# Designing a nanobody against a DUF3168 domain-containing protein from Novosphingobium

Target sequence: MTTPLAPALPTRTEIIRRLRADPDLAALVASRIYPGKLPNARAFPFVMVPAPISQPRQYDGGSGGADLSGVVHCFTAPIASLPDPEKGAADINAHVVRILGETDTLIAGGASLSITAGRAMVMRDPDEADGWHGVVTYGASAS

Starting nanobody, numbered sequentially along the chain: QVQLVESGGGLVQPGRSLRLSCAASGYTVSDNYFAWYRQAPGKQRELVASIFDEGFTRYADSVKGRFTISRDNGKNTVYLQMNSLKPEDTAVYYCNVFGQDYWGQGTQVTVSS

Predicted structure:
């Protein structure tokens, strides 16, 4: 198979590139956007970008691609610069939704990637006093 | 293709332990944020525990201190160690990638004297 067999990691790489390039998101989370391993000492707020699920489209050899689904997470806590961490999580989510909806791009292996944000929600982080967990689901097509 | 297979459930007496396993294929466990959920009869499915890496785990208040989520990246498997089981832990337990709407068959845990 000459097309990318596993676009999940290239898709995560592109999402992280978009997130890191945005100055409004950087004003909230700085460089704290993590794909697979969190640093031992980490500061709030931060973003986590796990790999998406990839479902290959198994047509003939000339028209494959994949459908992907995933989640972008953020975590906030009360710190001096973020006294309202629930709002902070909602604000980070809103930037993520905007950033994911940017113009289609090519990813490694030459596939065109189109991403659509799905649901955005904020919930309590049960392990952090007054902490909040923002979630943005997304779907993507690599073709 | 992507598959998650839960195992390790059973019938146990209160105060005993079980270890659940979630074998993943088509995923790489170290690249994903995994969670265990449970659904008791007549109740909504609830998040029990989640793991992004060994230093980042989360637990529902009802299981904190009794349950431990862990992973073995070499076996591509996620575990839930359930200690000091109570009748209210009775449920079907599911593993999933956090936020995904895919659900397998789950594994039944019944805690009864």
């Amino acid at each position: 198979m000459t097309t990318p067999l596993a676009p999940a990691l290239p898709t995560r790489t592109e999402i992280i590139r978009r997130l890191r390039a945005d100055p409004d998101l950087a004003a909230l989370v700085a460089s704290r956007i993590y794909p697979g391993k969190l640093p031992n000492a980490r500061a709030f707020p931060f973003v986590m970008v796990p790999a998406p699920i990839s479902q290959p489209r198994q047509y003939d050899g000339g028209s494959g691609g994949a459908d992907l689904s995933g989640v972008v997470h953020c975590f906030t806590a009360p710190i001096a610069s973020l006294p309202d961490p629930e709002k902070g999580a909602a604000d980070i989510n809103a930037h993520v939704v905007r950033i994911l909806g940017e113009t289609d791009t090519l990813i490694a292996g030459g596939a065109s990637l189109s991403i659509t944000a799905g649901r955005a929600m904020v919930m309590r982080d049960p392990d952090e006093a007054d902490g909040w967990h923002g979630v943005v689901t997304y779907g993507a097509s690599a073709s | 293709q992507v598959q998650l297979v839960e195992s390790g459930g059973g019938l146990v007496q209160p105060g005993r332990s079980l270890r659940l396993s979630c074998a993943a294929s088509g995923y790489t466990v170290s690249d994903n944020y995994f969670a265990w959920y449970r659904q008791a009869p007549g109740k909504q499915r609830e998040l029990v525990a989640s793991i992004f890496d060994e230093g980042f785990t989360r637990y529902a208040d009802s299981v904190k201190g009794r349950f431990t989520i862990s992973r073995d990246n070499g076996k591509n498997t996620v575990y839930l160690q359930m200690n000091s089981l109570k009748p209210e832990d009775t449920a079907v337990y599911y593993c999933n990638v956090f936020g995904q709407d895919y659900w397998g068959q789950g594994t039944q845990v019944t805690v009864s004297s």

All structures and outcomes here are computed predictions, and real binding may differ.

## Trial 1

Would adopting p.Asp31Glu improve the starting nanobody? No, it is predicted to be a lateral move. In CDR1, either acid forms a salt bridge with target Arg12 and a backbone hydrogen bond with target Ala51, so the extra length seems to add nothing. The start remains the working design.

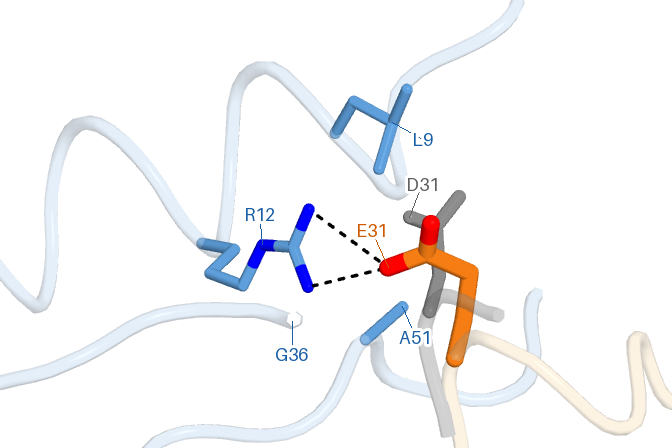
Mutation p.Asp31Glu near target Arg12 and Ala51, with the old side chain gray, the new one orange and target residues blue. In every panel, a dashed line is a polar contact in that particular model; the text goes by what most predictions agree on, which may be fewer bonds.

## Trial 2

Do p.Asn32Ile and p.Thr57Asn weaken binding? Yes, predicted binding falls sharply, and both are dropped. Binder residue 32 only grazes the target around Ala51 before and after, as does residue 57, in CDR2, at target Asp127. Binder Gln100 stops packing against target Ile53, but these small shifts hardly explain the loss.

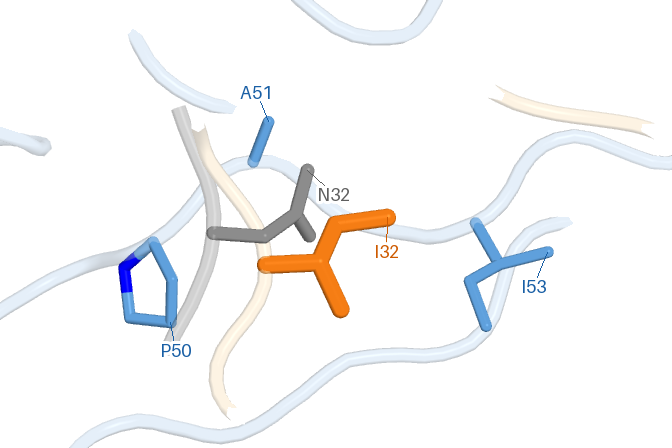
Mutation p.Asn32Ile beside target Pro50, Ala51 and Ile53.

## Trial 3

How does a variant with p.Asp31Ile, p.Arg58His and p.Gln100Tyr compare with the working design? It is predicted to bind far more weakly and is discarded. The original residues make salt bridges from binder Asp31 to target Arg12 and from binder Arg58 to target Asp125 and Asp127, plus hydrogen bonds from binder Gln100 to target Ser69. The variant has no reliable placement, and no mutation can be singled out.

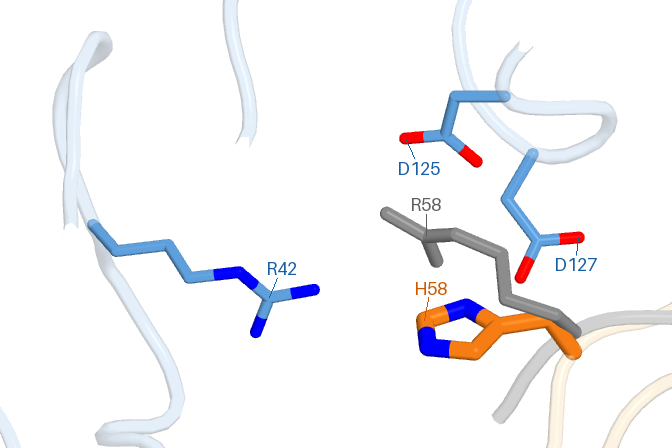
Mutation p.Arg58His with target Arg42, Asp125 and Asp127.

## Trial 4

What is the verdict on p.Arg58His alone? Very unfavorable: expected binding is much weaker, so arginine stays. This CDR2 side chain lies against target Asp125 and Asp127 and pairs with both charges. Histidine is shorter and mostly neutral, which probably explains why no dependable complex emerges. This mutation could suffice to explain trial 3.

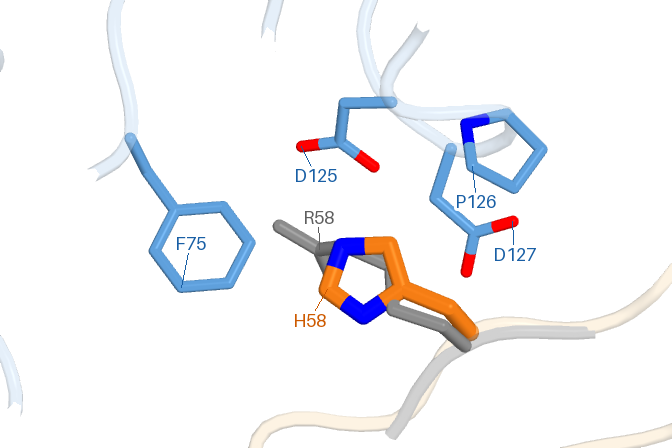
Mutation p.Arg58His, overlaid on the earlier design's pose, near target Asp125, Pro126 and Asp127.

## Trial 5

Would switching to p.Asp31Tyr and p.Gln100Pro improve the working design? No, the prediction is a major setback, and neither is kept. Binder Tyr31 loses the salt bridge and backbone hydrogen bond, merely brushing target Pro50 and Ala51. In CDR3, Pro100 still rests on target Ile53 but gives up the hydrogen bonds to target Ser69. A new backbone hydrogen bond from binder Tyr59 to target Asp127 apparently cannot compensate.

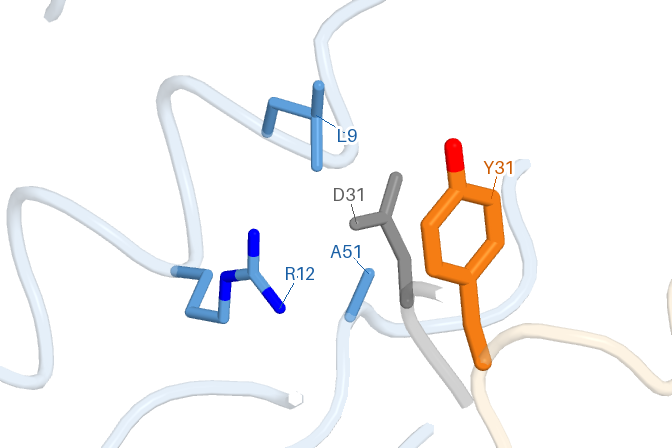
Mutation p.Asp31Tyr near target Leu9, Arg12 and Ala51.

## Trial 6

Do p.Phe52Leu and p.Phe98Leu weaken binding? Yes, severely in the prediction, so both phenylalanines stay. Binder Phe52, in CDR2, covers target Gly36, Leu38, Met48 and Pro50, while Phe98, in CDR3, meets target His73 and His133. With leucines, the nanobody cannot be placed with confidence. Broad, flat rings may be needed at one or both sites.

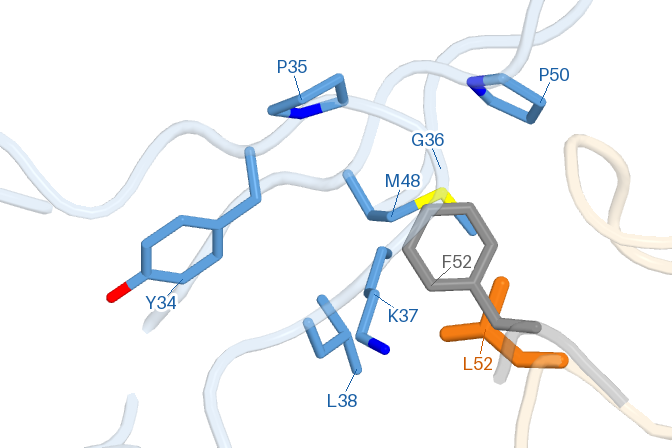
Mutation p.Phe52Leu among target Gly36, Leu38, Met48 and Pro50.

## Trial 7

How does the p.Tyr33Val variant bind relative to the working design? Far more weakly, by prediction, and it is set aside. Binder Tyr33, in CDR1, packs against Met48 and His73 on the target's strands. Valine is probably too short to span them, and no convincing binding arrangement remains.

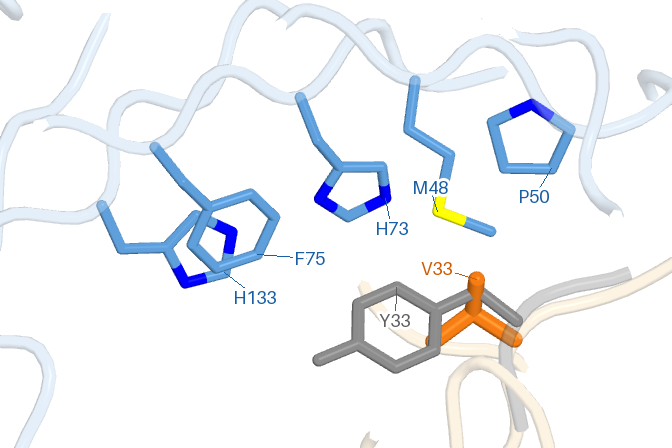
Mutation p.Tyr33Val near target Met48 and His73.

## Trial 8

What is the verdict on p.Asn32Glu with p.Gln100Leu? Favorable: predicted binding is stronger, and both enter the working design. Binder Leu100 trades hydrogen bonds to target Ser69 for wider packing across target Ile53, Ser69, Gly70 and Val71, a largely nonpolar patch that plausibly suits leucine. Glu32, like the asparagine before it, touches only lightly. Binder Val97 also gains packing on target Ile53, binder Phe98 reaches target Met123, and binder Tyr102 hydrogen-bonds to target Ser69.

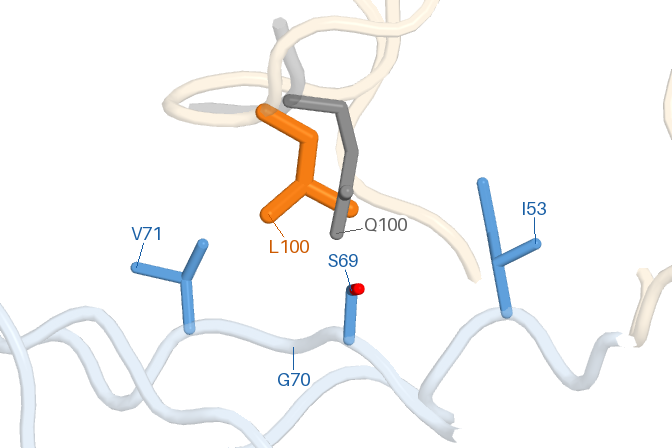
Mutation p.Gln100Leu against target Ile53, Ser69, Gly70 and Val71.

## Trial 9

Would adding p.Ser30Arg and p.Glu32Asn be an improvement? No, computed binding is about level, and the working design stands. Binder residue 30 makes no lasting contact either way, and residue 32 remains peripheral. The salt bridge from binder Asp31 to target Arg12 and the packing of binder Tyr102 on target Ser69 disappear without evident cost. Since restoring Asn32 is tolerated here, Leu100 probably drove the previous gain.

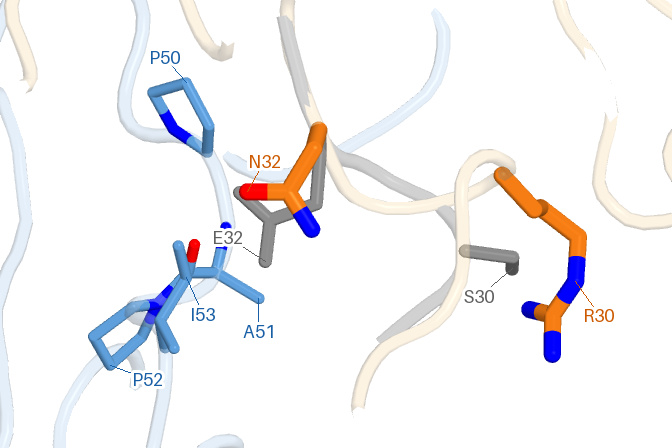
Mutations p.Glu32Asn and p.Ser30Arg, with target Pro50, Ala51, Pro52 and Ile53.

## Trial 10

Does p.Phe52Trp weaken binding? No, it is predicted to strengthen it, and it joins the working design. Tryptophan keeps phenylalanine's packing on target Gly36, Leu38, Met48 and Pro50, extends to target Pro35, and hydrogen-bonds to the backbone of Gly36. Its larger ring and indole NH seem to suit this loop, outweighing the lost contact between binder Val97 and target Ile53.

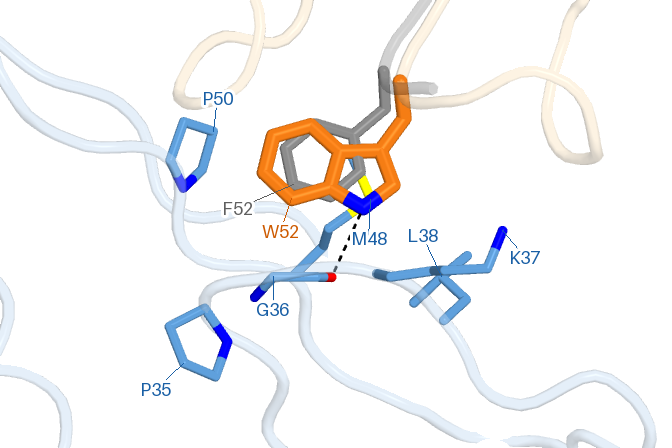
Mutation p.Phe52Trp beside target Pro35, Gly36, Leu38, Met48 and Pro50.

## Trial 11

How does a variant with p.Asp31Leu, p.Arg58Asn and p.Gly99Gln compare? Its modelled binding is far weaker, and it is not retained. Beforehand, binder Asp31 bonds to the backbone of target Ala51, binder Arg58 pairs with target Asp125, and binder Gly99 skims target Val71 and Thr137. Afterward, no trustworthy placement is found. Trial 4 makes the missing arginine a likely cause, though the other mutations may contribute.

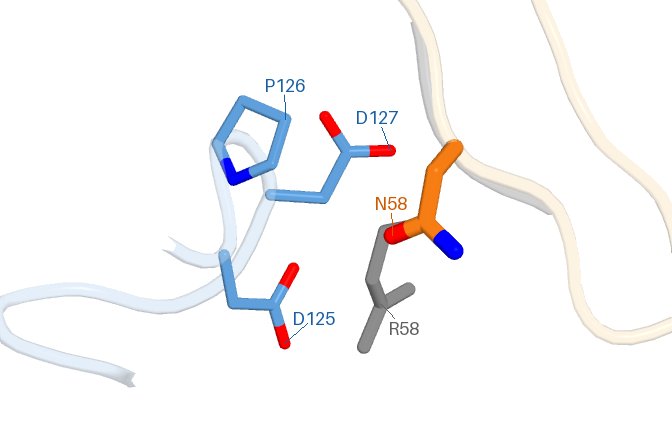
Mutation p.Arg58Asn, overlaid on the earlier design's pose, near target Asp125, Pro126 and Asp127.

## Trial 12

What is the verdict on p.Thr57Tyr with p.Leu100Asn? Strongly unfavorable in the prediction, so the working design is unchanged. Binder residue 57 still just grazes target Asp127. Asn100 keeps none of leucine's steady contacts, and binder Tyr102 leaves target Ile53. Uncovering the nonpolar patch probably hurts, although position 57 also changed in trial 2 and cannot be cleared.

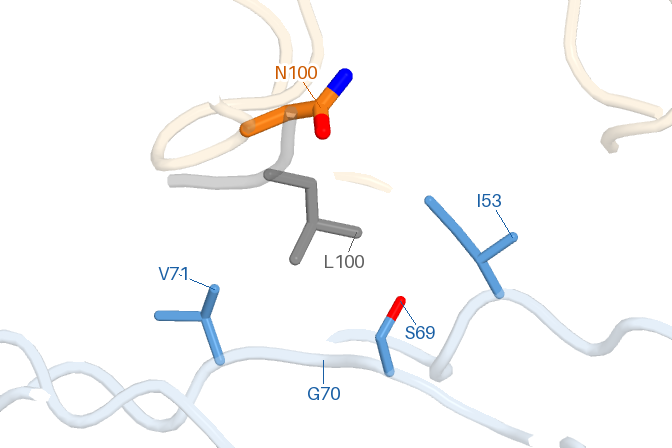
Mutation p.Leu100Asn near target Ile53, Ser69, Gly70 and Val71.

## Trial 13

Would taking on p.Phe34Met, p.Gly99Ala and p.Tyr102Arg improve the working design? Yes, an improvement is predicted, and all three carry forward. Binder Ala99 packs against target Val71, which glycine only skimmed, and binder Val97 regains target Ile53. Arg102 gives up tyrosine's contacts with target Ile53 and Ser69 and just brushes target Gln55. Binder residue 34 has no stable target contact in either form. Alanine's methyl group may help, but its effect is not isolated.

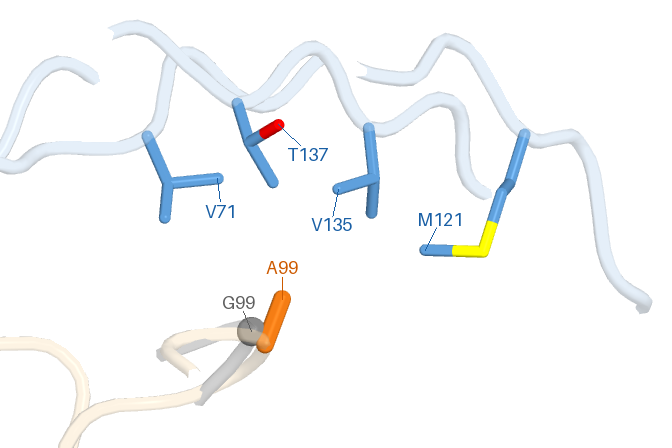
Mutation p.Gly99Ala near target Val71, Met121, Val135 and Thr137.

## Trial 14

Does p.Asp31Glu weaken binding in this background? No, predicted binding looks unaffected, and aspartate stays. Glutamate keeps the backbone hydrogen bond to target Ala51 and restores the salt bridge to target Arg12, which aspartate no longer makes. As in trial 9, that bridge seems to matter little.

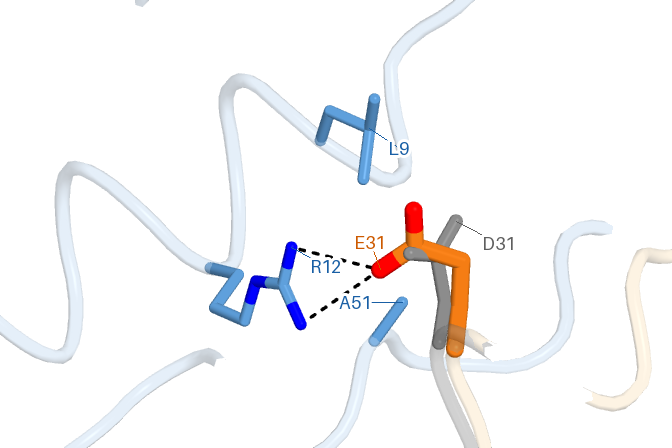
Mutation p.Asp31Glu near target Leu9, Arg12 and Ala51.

## Trial 15

How does a variant with p.Tyr33Ser, p.Trp52Phe and p.Arg102Tyr compare with the working design? It is expected to bind more weakly and is not adopted. Binder Ser33 hydrogen-bonds to target His73 but loses tyrosine's packing. Binder Phe52 leaves the loop around target Gly36 for target Met48, His73, Phe75 and His133, perhaps partly filling the vacancy. Binder Tyr102 returns to target Ile53 and binder Asp53 and Phe56 add packing, while binder Ala99 loses target Val71. Shrinking residues 33 and 52 probably costs more than these gains repay.

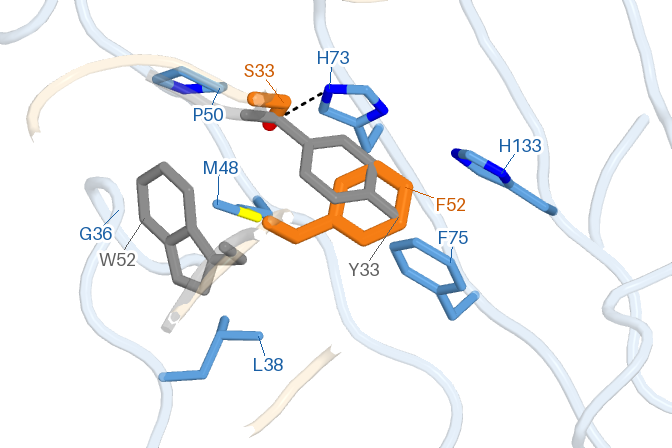
Mutations p.Trp52Phe and p.Tyr33Ser among target Gly36, Met48, His73, Phe75 and His133.

## The final design

The best design comes from trial 13 and carries p.Asn32Glu, p.Phe34Met, p.Phe52Trp, p.Gly99Ala, p.Gln100Leu and p.Tyr102Arg. It is predicted to bind far better than the start, with a confidently modelled interface.

Final sequence: QVQLVESGGGLVQPGRSLRLSCAASGYTVSDEYMAWYRQAPGKQRELVASIWDEGFTRYADSVKGRFTISRDNGKNTVYLQMNSLKPEDTAVYYCNVFALDRWGQGTQVTVSS

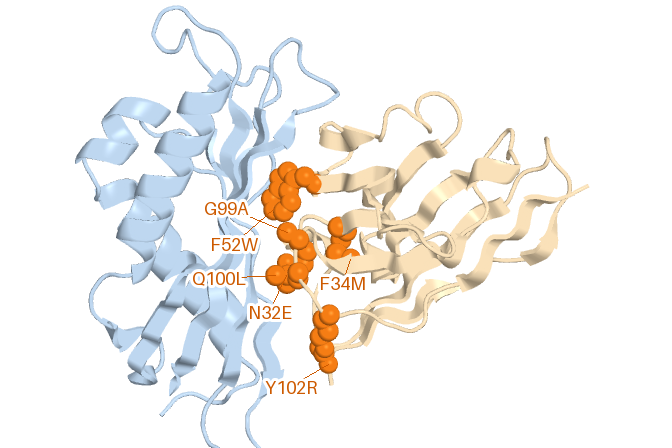
The final complex, with the target pale blue, the binder pale orange and side chains that differ from the start as orange spheres.

## What this target wants from a binder

The predictions favor an aromatic core: binder Tyr33 against target Met48 and His73, and binder Trp52 against the target's Pro35–Leu38 loop. Binder Phe56 and Phe98 add packing, though neither is tested alone. Target Asp125 and Asp127 appear to need a long, positive side chain, supplied by binder Arg58 with support from framework Lys64. Target Val71 and its neighbors seem to prefer nonpolar partners, such as binder Ala99 and Leu100.

Either acid serves at binder position 31, and its salt bridge looks dispensable. The predictions argue against replacing binder Arg58 or shrinking the aromatic core. Less firmly, because other mutations came along, they also discourage asparagine or proline at binder position 100 and changes to binder Thr57.